The target is a ferrous iron transporter FeoA-like domain-containing protein from unclassified Deltaproteobacteria. The sequence used here may represent one domain of it.

Target sequence: MTLDQVQVGSDFTISAIRARGEIRKRLVDMGFVHGANGKVLRKALLGDPIELRLGTYLISVRAAEAQNIEVGT

The binding site spans target strands and neighbouring helices and loops. The binder is a nanobody that meets this surface with its framework and its third complementarity-determining region (CDR3).

Starting design: QVQLVESGGGLVQPGGSLRLSCAASGFTISSYAMGWFRQDPGKEREFVAALSDGGGSTAYADSVKGRFTISRDNAKNTLYLQMNNPKPEDTAVYYCARPEILGDFIIVRLDAYWGQGTQVTVSS

Predicted complex (target, then binder):
């Protein structure tokens, strides 16, 4: 499944990142790597943006970008 | 050395208004994306508003859209949060920060330096 599909309050584990280029590189540097654990904290009513915690980062992301991140629950 | 100092908090009545200030030093705020965050005791820090480095784009948490406005004064190197029609659930310590923007990602480190913040209390 992808990160945009994770329910509010649920934990997730990163399995793959489909993003390319500088965005991918920066995400990997921040710990968006296979096996990293995070939690979805809130979503707007329409599911966009999504706020999550990954390690020591607080991240707000649009659902379209979250679709580029594969996760397990 | 980068520093951000929040001020302007206080007690406000529902339906009133309050403007928070964030004085920046050690960098030029117009060259960076800036944001406001808030936290109640025992809860996770949450995103409130962000302003792009060019000032042309803003983002708001759904809970504050239409009521809060982020802005800045480049001459004073100061970020603002105008809080109109505050509600009791807006009661929190408010912090400013310099997020990293990667495409549509807005990212801050929770373990980085955060100032003391400024307390906003909305009476019920």

Numbering is sequential along each chain. Binder Ile106, Val108 and Leu110 form backbone hydrogen bonds with target Ser60, Leu58 and Thr56, respectively, laying CDR3 alongside a target strand.

All structures and binding effects described here come from computation rather than measurement. Each variant is made from and compared with the current lead, initially the starting design.

## Variant 1: Val108Phe

Val108Phe gives a large predicted loss in affinity. Both residues pack against target Leu58 and hydrogen-bond to its backbone, so the contacts do not explain the loss. The aromatic ring may be too bulky for a site that accommodates valine.

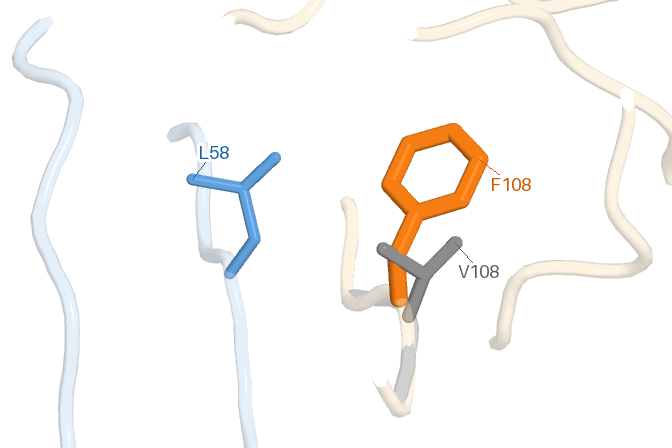
Val108Phe is shown beside target Leu58, with the old side chain gray, the new one orange and the target blue. Throughout, dashed lines are the polar contacts of just the one model drawn; a bond that most other predictions lack is treated as absent in the text.

## Variant 2: Phe105Tyr

Phe105Tyr is predicted to help binding and gives a new lead. The ring still packs against target Leu27, Val61, Glu65 and Ile69, and tyrosine adds a hydrogen bond to Glu65. Its hydroxyl appears to suit a hydrophobic patch bordered by an acidic group.

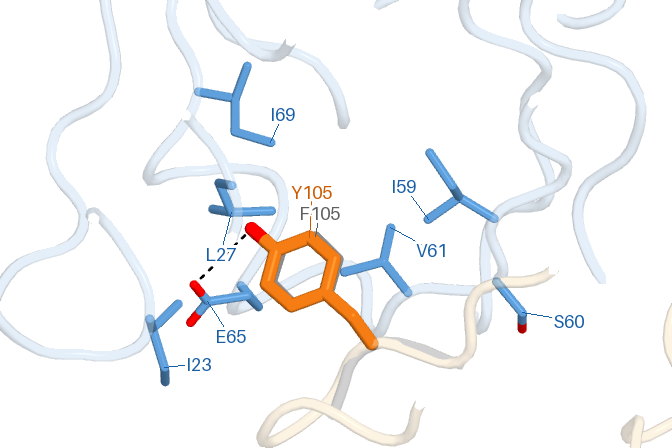
Phe105Tyr is shown among target Leu27, Val61, Glu65 and Ile69.

## Variant 3: Tyr105Ile

For modelled binding, Tyr105Ile is harmful. Isoleucine still touches target Leu27, Val61 and Glu65, but loses Ile69 and the hydrogen bond. Binder Leu102 and Asp104 also lose their packing against target Ile23 and Glu65, respectively. A shorter, branched side chain probably cannot span the patch as a ring does.

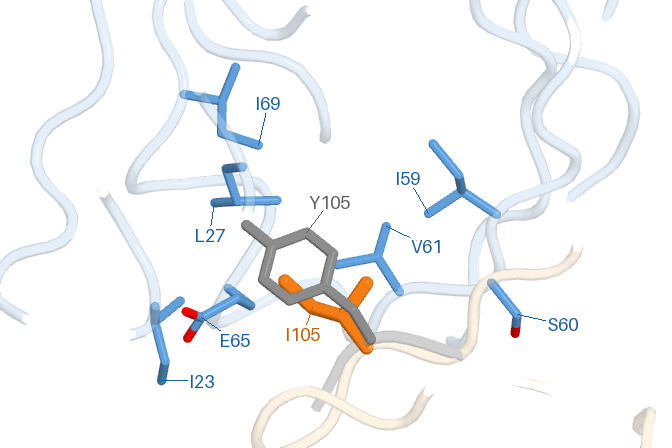
Tyr105Ile is shown among target Leu27, Val61, Glu65 and Ile69.

## Variant 4: Val108Gly

The prediction for Val108Gly is far worse binding. Glycine preserves the backbone hydrogen bond with target Leu58 but has no side chain to pack against it. The lost packing, together with a more flexible backbone, is the likely cost.

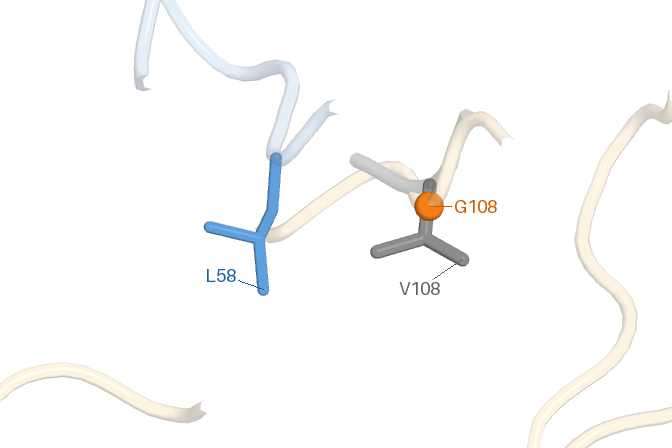
Val108Gly is shown beside target Leu58.

## Variant 5: Arg109Asn

Arg109Asn brings a predicted gain in affinity and joins Tyr105 in the current lead. Asparagine keeps the contact that arginine makes with target Tyr57 and adds a hydrogen bond to target Thr56. Binder Tyr105 also gains contact with target Ile59. The short amide seems well matched to the nearby threonine.

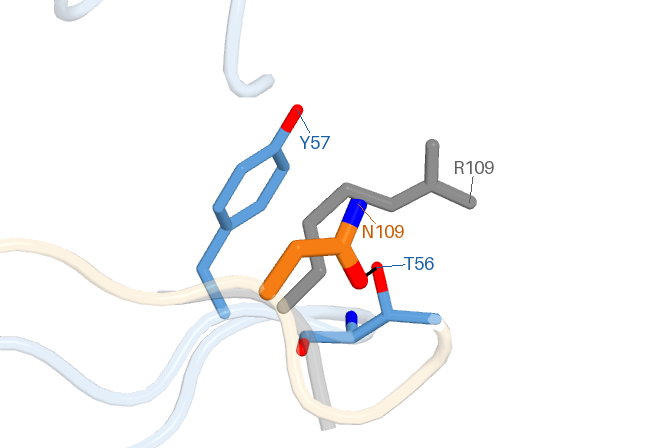
Arg109Asn is shown with target Thr56 and Tyr57.

## Variant 6: Leu110Ile

Leu110Ile is predicted to hurt binding greatly. Isoleucine retains the packing and backbone hydrogen bond with target Thr56 but loses target Leu58, while binder Tyr105 loses target Ile59. Since the two side chains are isomers, shape probably matters more here than hydrophobicity alone.

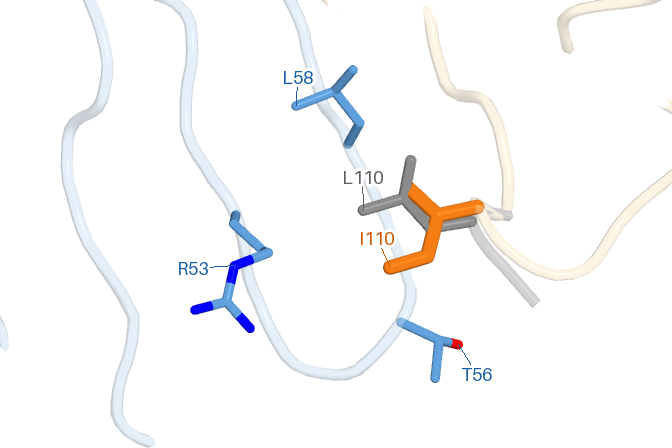
Leu110Ile is shown with target Arg53, Thr56 and Leu58.

## Variant 7: Leu110Val

For computed binding, Leu110Val is detrimental. Valine keeps leucine's contacts with target Thr56 and Leu58 and adds Arg53, although binder Tyr105 again loses target Ile59. Touching Leu58 is therefore not sufficient. Valine and isoleucine both branch at the beta carbon, next to the backbone, which may fit this position poorly.

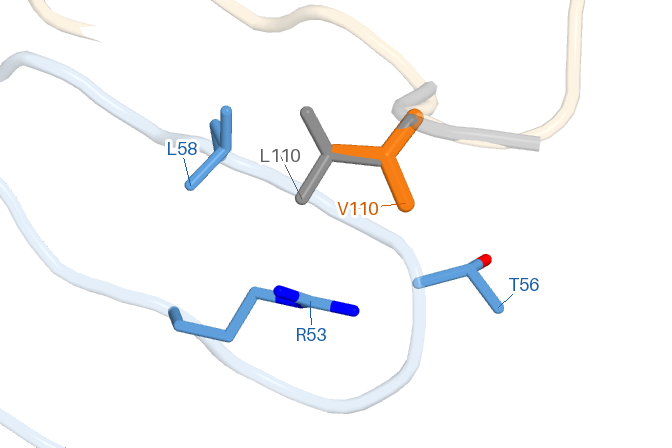
Leu110Val is shown with target Arg53, Thr56 and Leu58.

## Variant 8: Leu110Pro

With Leu110Pro, predicted binding is much worse, and the complex cannot be modelled reliably. Leucine packs against target Thr56 and Leu58 and bonds to the Thr56 backbone. Proline lacks an amide hydrogen and constrains the chain, so it may disrupt this pairing.

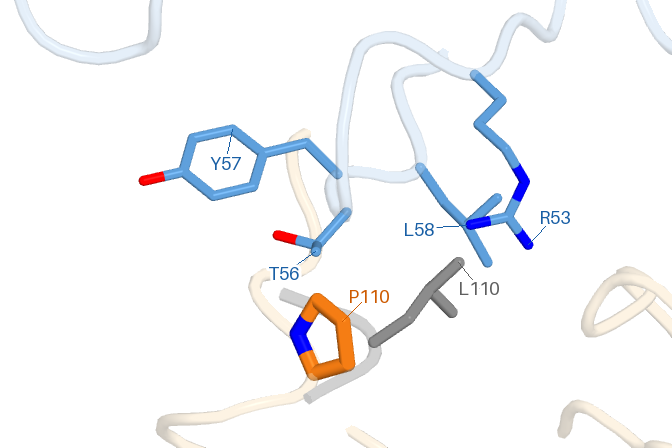
Leu110Pro is shown with target Arg53, Thr56, Tyr57 and Leu58.

## Variant 9: Tyr105Phe

The reversion Tyr105Phe gives a predicted loss in affinity. Phenylalanine keeps most of the ring's packing but gives up contact with target Ile59 and the hydrogen bond to target Glu65. This supports the value of the hydroxyl, now with binder Asn109 present.

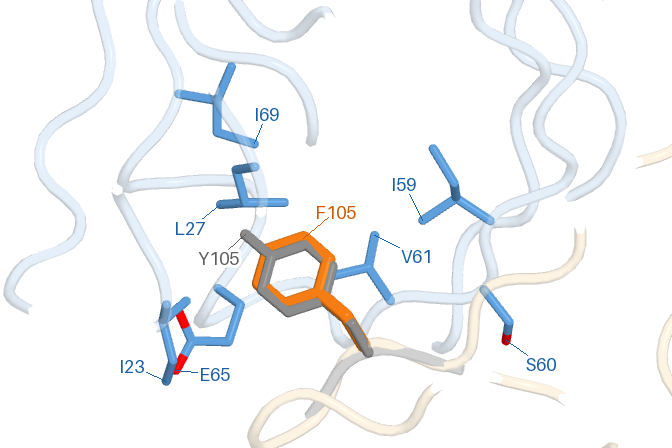
Tyr105Phe is shown among target Leu27, Ile59, Val61, Glu65 and Ile69.

## Variant 10: Val108Gly

Val108Gly, repeated in the lead carrying Asn109, is again predicted to hurt binding severely. The backbone hydrogen bond survives, but target Leu58 loses packing from both position 108 and binder framework residue Phe37. Valine may help CDR3 and the framework close around this leucine together.

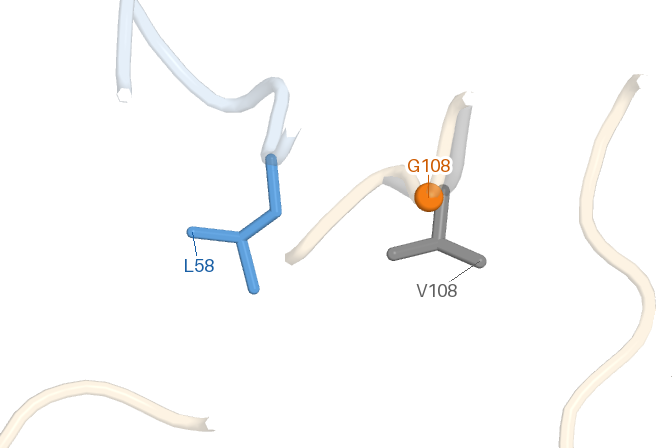
Val108Gly is shown beside target Leu58.

## Variant 11: Leu102Gln

For modelled binding, Leu102Gln is harmful. Leucine packs against target Ile23 and Arg26, whereas glutamine touches only Ile23. A polar amide is probably a poorer partner for the hydrocarbon portions of these helix residues.

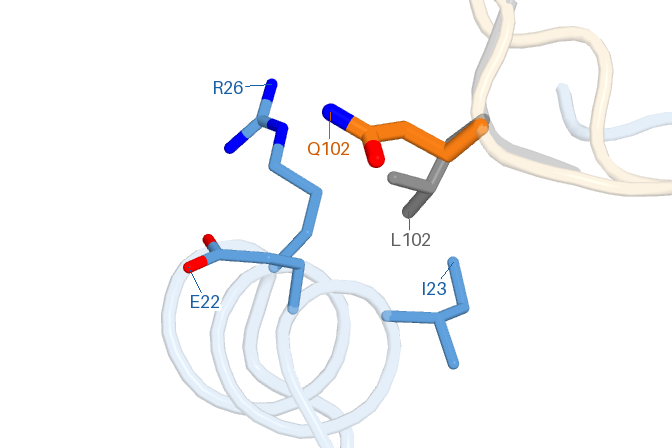
Leu102Gln is shown with target Glu22, Ile23 and Arg26.

## Variant 12: Ser57Asn, Gly103Lys and Asp104Ser

Together, Ser57Asn, Gly103Lys and Asp104Ser make no real difference to predicted binding, and the current lead stands. Binder position 57, in CDR2, has no consistent target contact before or after. Lys103 adds packing against target Ile23 and Glu65 that glycine lacks.

Ser104 still touches target Arg62 and hydrogen-bonds to its backbone, although the backbone-to-backbone bond made by aspartate is gone. It no longer touches target Glu65 or places a negative charge near it. Meanwhile, binder Tyr105 loses its hydrogen bond to Glu65, so gains and losses may cancel.

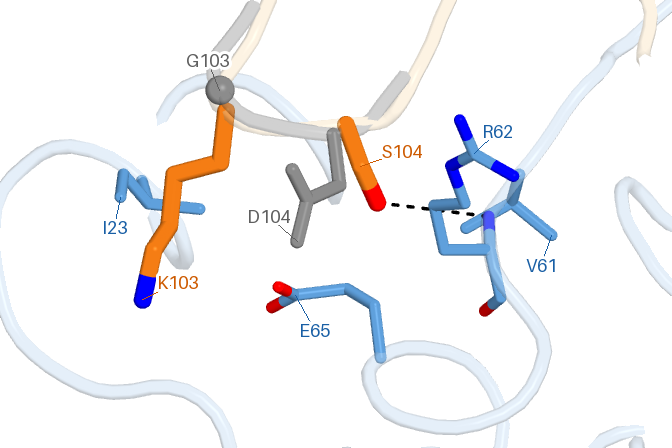
Gly103Lys and Asp104Ser are shown with target Ile23, Val61, Arg62 and Glu65.

## Variant 13: Asp104Glu, Tyr105Pro and Asp111Asn

The combination of Asp104Glu, Tyr105Pro and Asp111Asn gives a large predicted loss in affinity. In the current lead, these positions respectively contact target Arg62 and Glu65, the patch around Val61, and Thr56. The variant has no dependable bound structure for comparison. Proline is a plausible cause because it removes the aromatic ring and restricts the backbone, but the three effects cannot be separated.

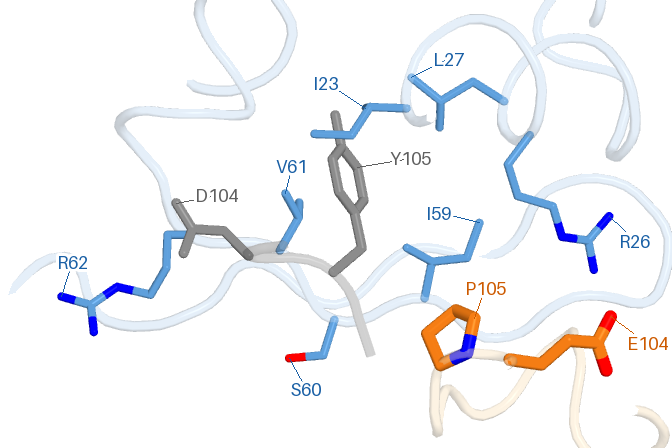
Asp104Glu and Tyr105Pro are overlaid on the current lead's pose, near target Leu27, Val61 and Arg62.

## Variant 14: Pro99Val, Gly103Lys and Asp104Ser

Pro99Val, Gly103Lys and Asp104Ser are together predicted to help binding, and all three enter the current lead. Lys103 again packs against target Ile23 and Glu65, while Ser104 bonds to the target Arg62 backbone and removes the like charge near Glu65. Binder Leu110 gains target Arg53, but binder Tyr105 loses target Ile59 and its hydrogen bond to Glu65.

Neither proline nor valine at binder position 99 makes a lasting target contact, so any benefit there is presumably indirect, perhaps through loop conformation. Comparison with variant 12 suggests such a role but does not isolate it, because that variant also carries Ser57Asn.

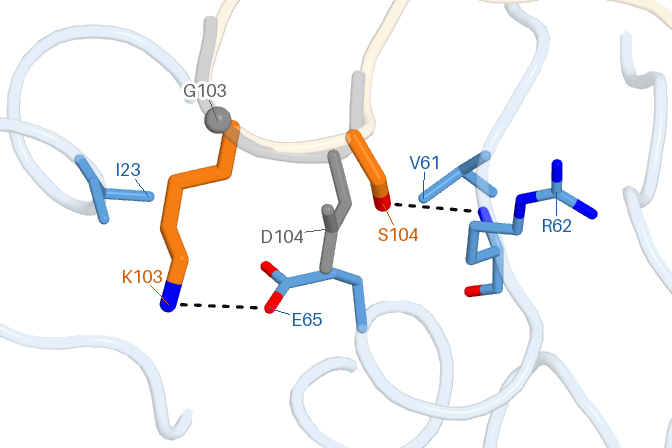
Gly103Lys and Asp104Ser are shown with target Ile23, Val61, Arg62 and Glu65.

## Variant 15: Val108Ile

For computed binding, Val108Ile is unfavorable. The packing and backbone hydrogen bond with target Leu58 persist, leaving no obvious explanation in the contacts. Alongside the glycine and phenylalanine results, this suggests a narrow size preference centred on valine.

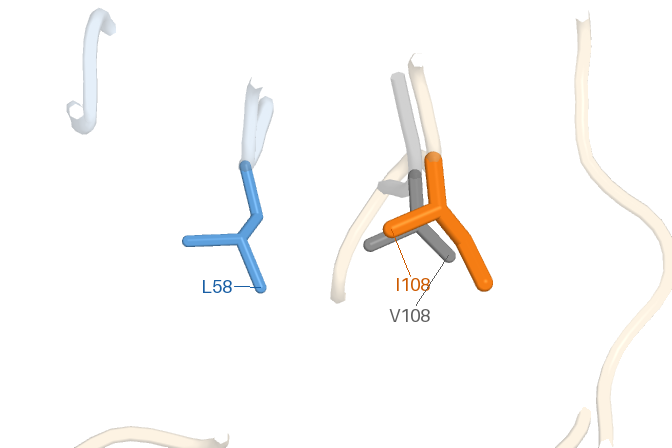
Val108Ile is shown beside target Leu58.

## Variant 16: Ser104Val

The prediction for Ser104Val is worse binding. Valine packs against target Arg62 and Glu65 but loses serine's hydrogen bond to the Arg62 backbone. Binder Phe47 and Tyr105 also lose target Ser60 and Ile69, respectively. These losses apparently outweigh any relief from binder Lys65 no longer lying near the similarly charged target Arg62.

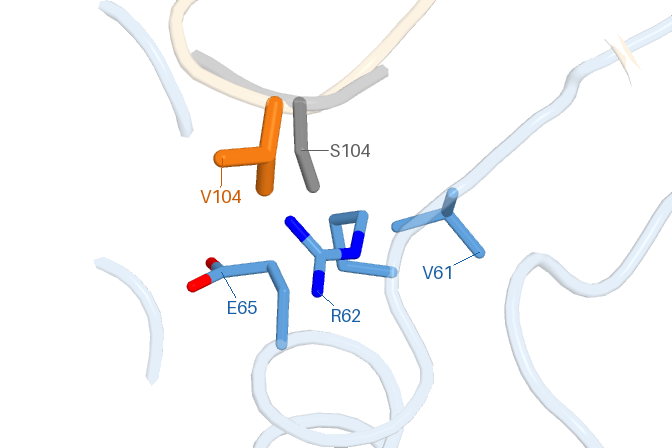
Ser104Val is shown with target Val61, Arg62 and Glu65.

## Variant 17: Ile106Phe

Ile106Phe is expected to lower affinity. Either residue contacts target Ser60 through a backbone hydrogen bond, and the differences arise nearby. Binder Ser104 loses its bond to target Arg62, and binder Tyr105 loses target Ile69. The larger ring may shift this part of CDR3.

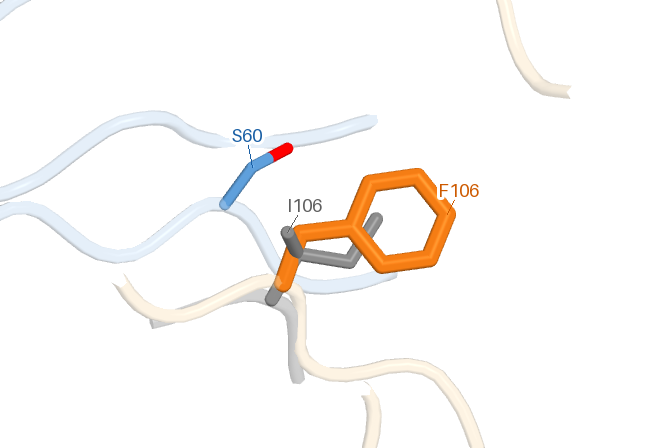
Ile106Phe is shown beside target Ser60.

## Variant 18: Tyr105Asp

Tyr105Asp is predicted to hurt binding greatly, and the nanobody's placement becomes uncertain. Tyrosine packs against target Leu27, Val61, Glu65 and Ile69. Aspartate would probably leave this largely hydrophobic patch unfilled while bringing a negative charge close to Glu65.

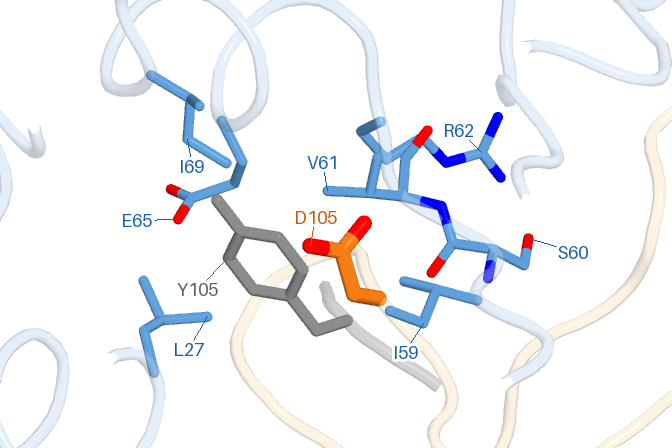
Tyr105Asp is overlaid on the current lead's pose, among target Leu27, Val61, Glu65 and Ile69.

## The resulting design

Variant 14 is the best design overall, with far better predicted binding than the start and a confidently modelled interface. It carries Pro99Val, Gly103Lys, Asp104Ser, Phe105Tyr and Arg109Asn.

Final sequence: QVQLVESGGGLVQPGGSLRLSCAASGFTISSYAMGWFRQDPGKEREFVAALSDGGGSTAYADSVKGRFTISRDNAKNTLYLQMNNPKPEDTAVYYCARVEILKSYIIVNLDAYWGQGTQVTVSS

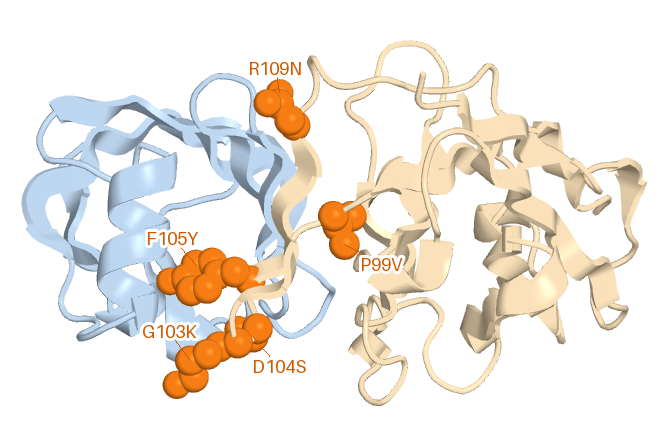
The final complex is shown with the target pale blue, the binder pale orange and the substituted side chains as orange spheres.

## What the target wants from a binder

The predictions favor a CDR3 whose backbone pairs with target Ser60, Leu58 and Thr56 through binder positions 106, 108 and 110. Among the residues tried, these positions prefer isoleucine, valine and leucine, respectively. Asparagine at binder position 109 adds a hydrogen bond to target Thr56.

Toward the target helices, the models favor hydrophobic leucine at binder position 102 and aromatic tyrosine at 105, although the tyrosine's hydrogen bond to target Glu65 is absent from the final design. Small, polar Ser104 is favored in combination with Val99 and Lys103. Binder Glu44 and Glu100 form salt bridges with target Arg53 and Arg26, and binder Ile107 packs against target Met30, Tyr57 and Ile59, but no variant tests these positions.

The predictions argue against shrinking or enlarging binder Val108, placing a beta-branched residue or proline at 110, and removing the aromatic ring at 105. They also disfavor glutamine at 102, valine at 104 and phenylalanine at 106.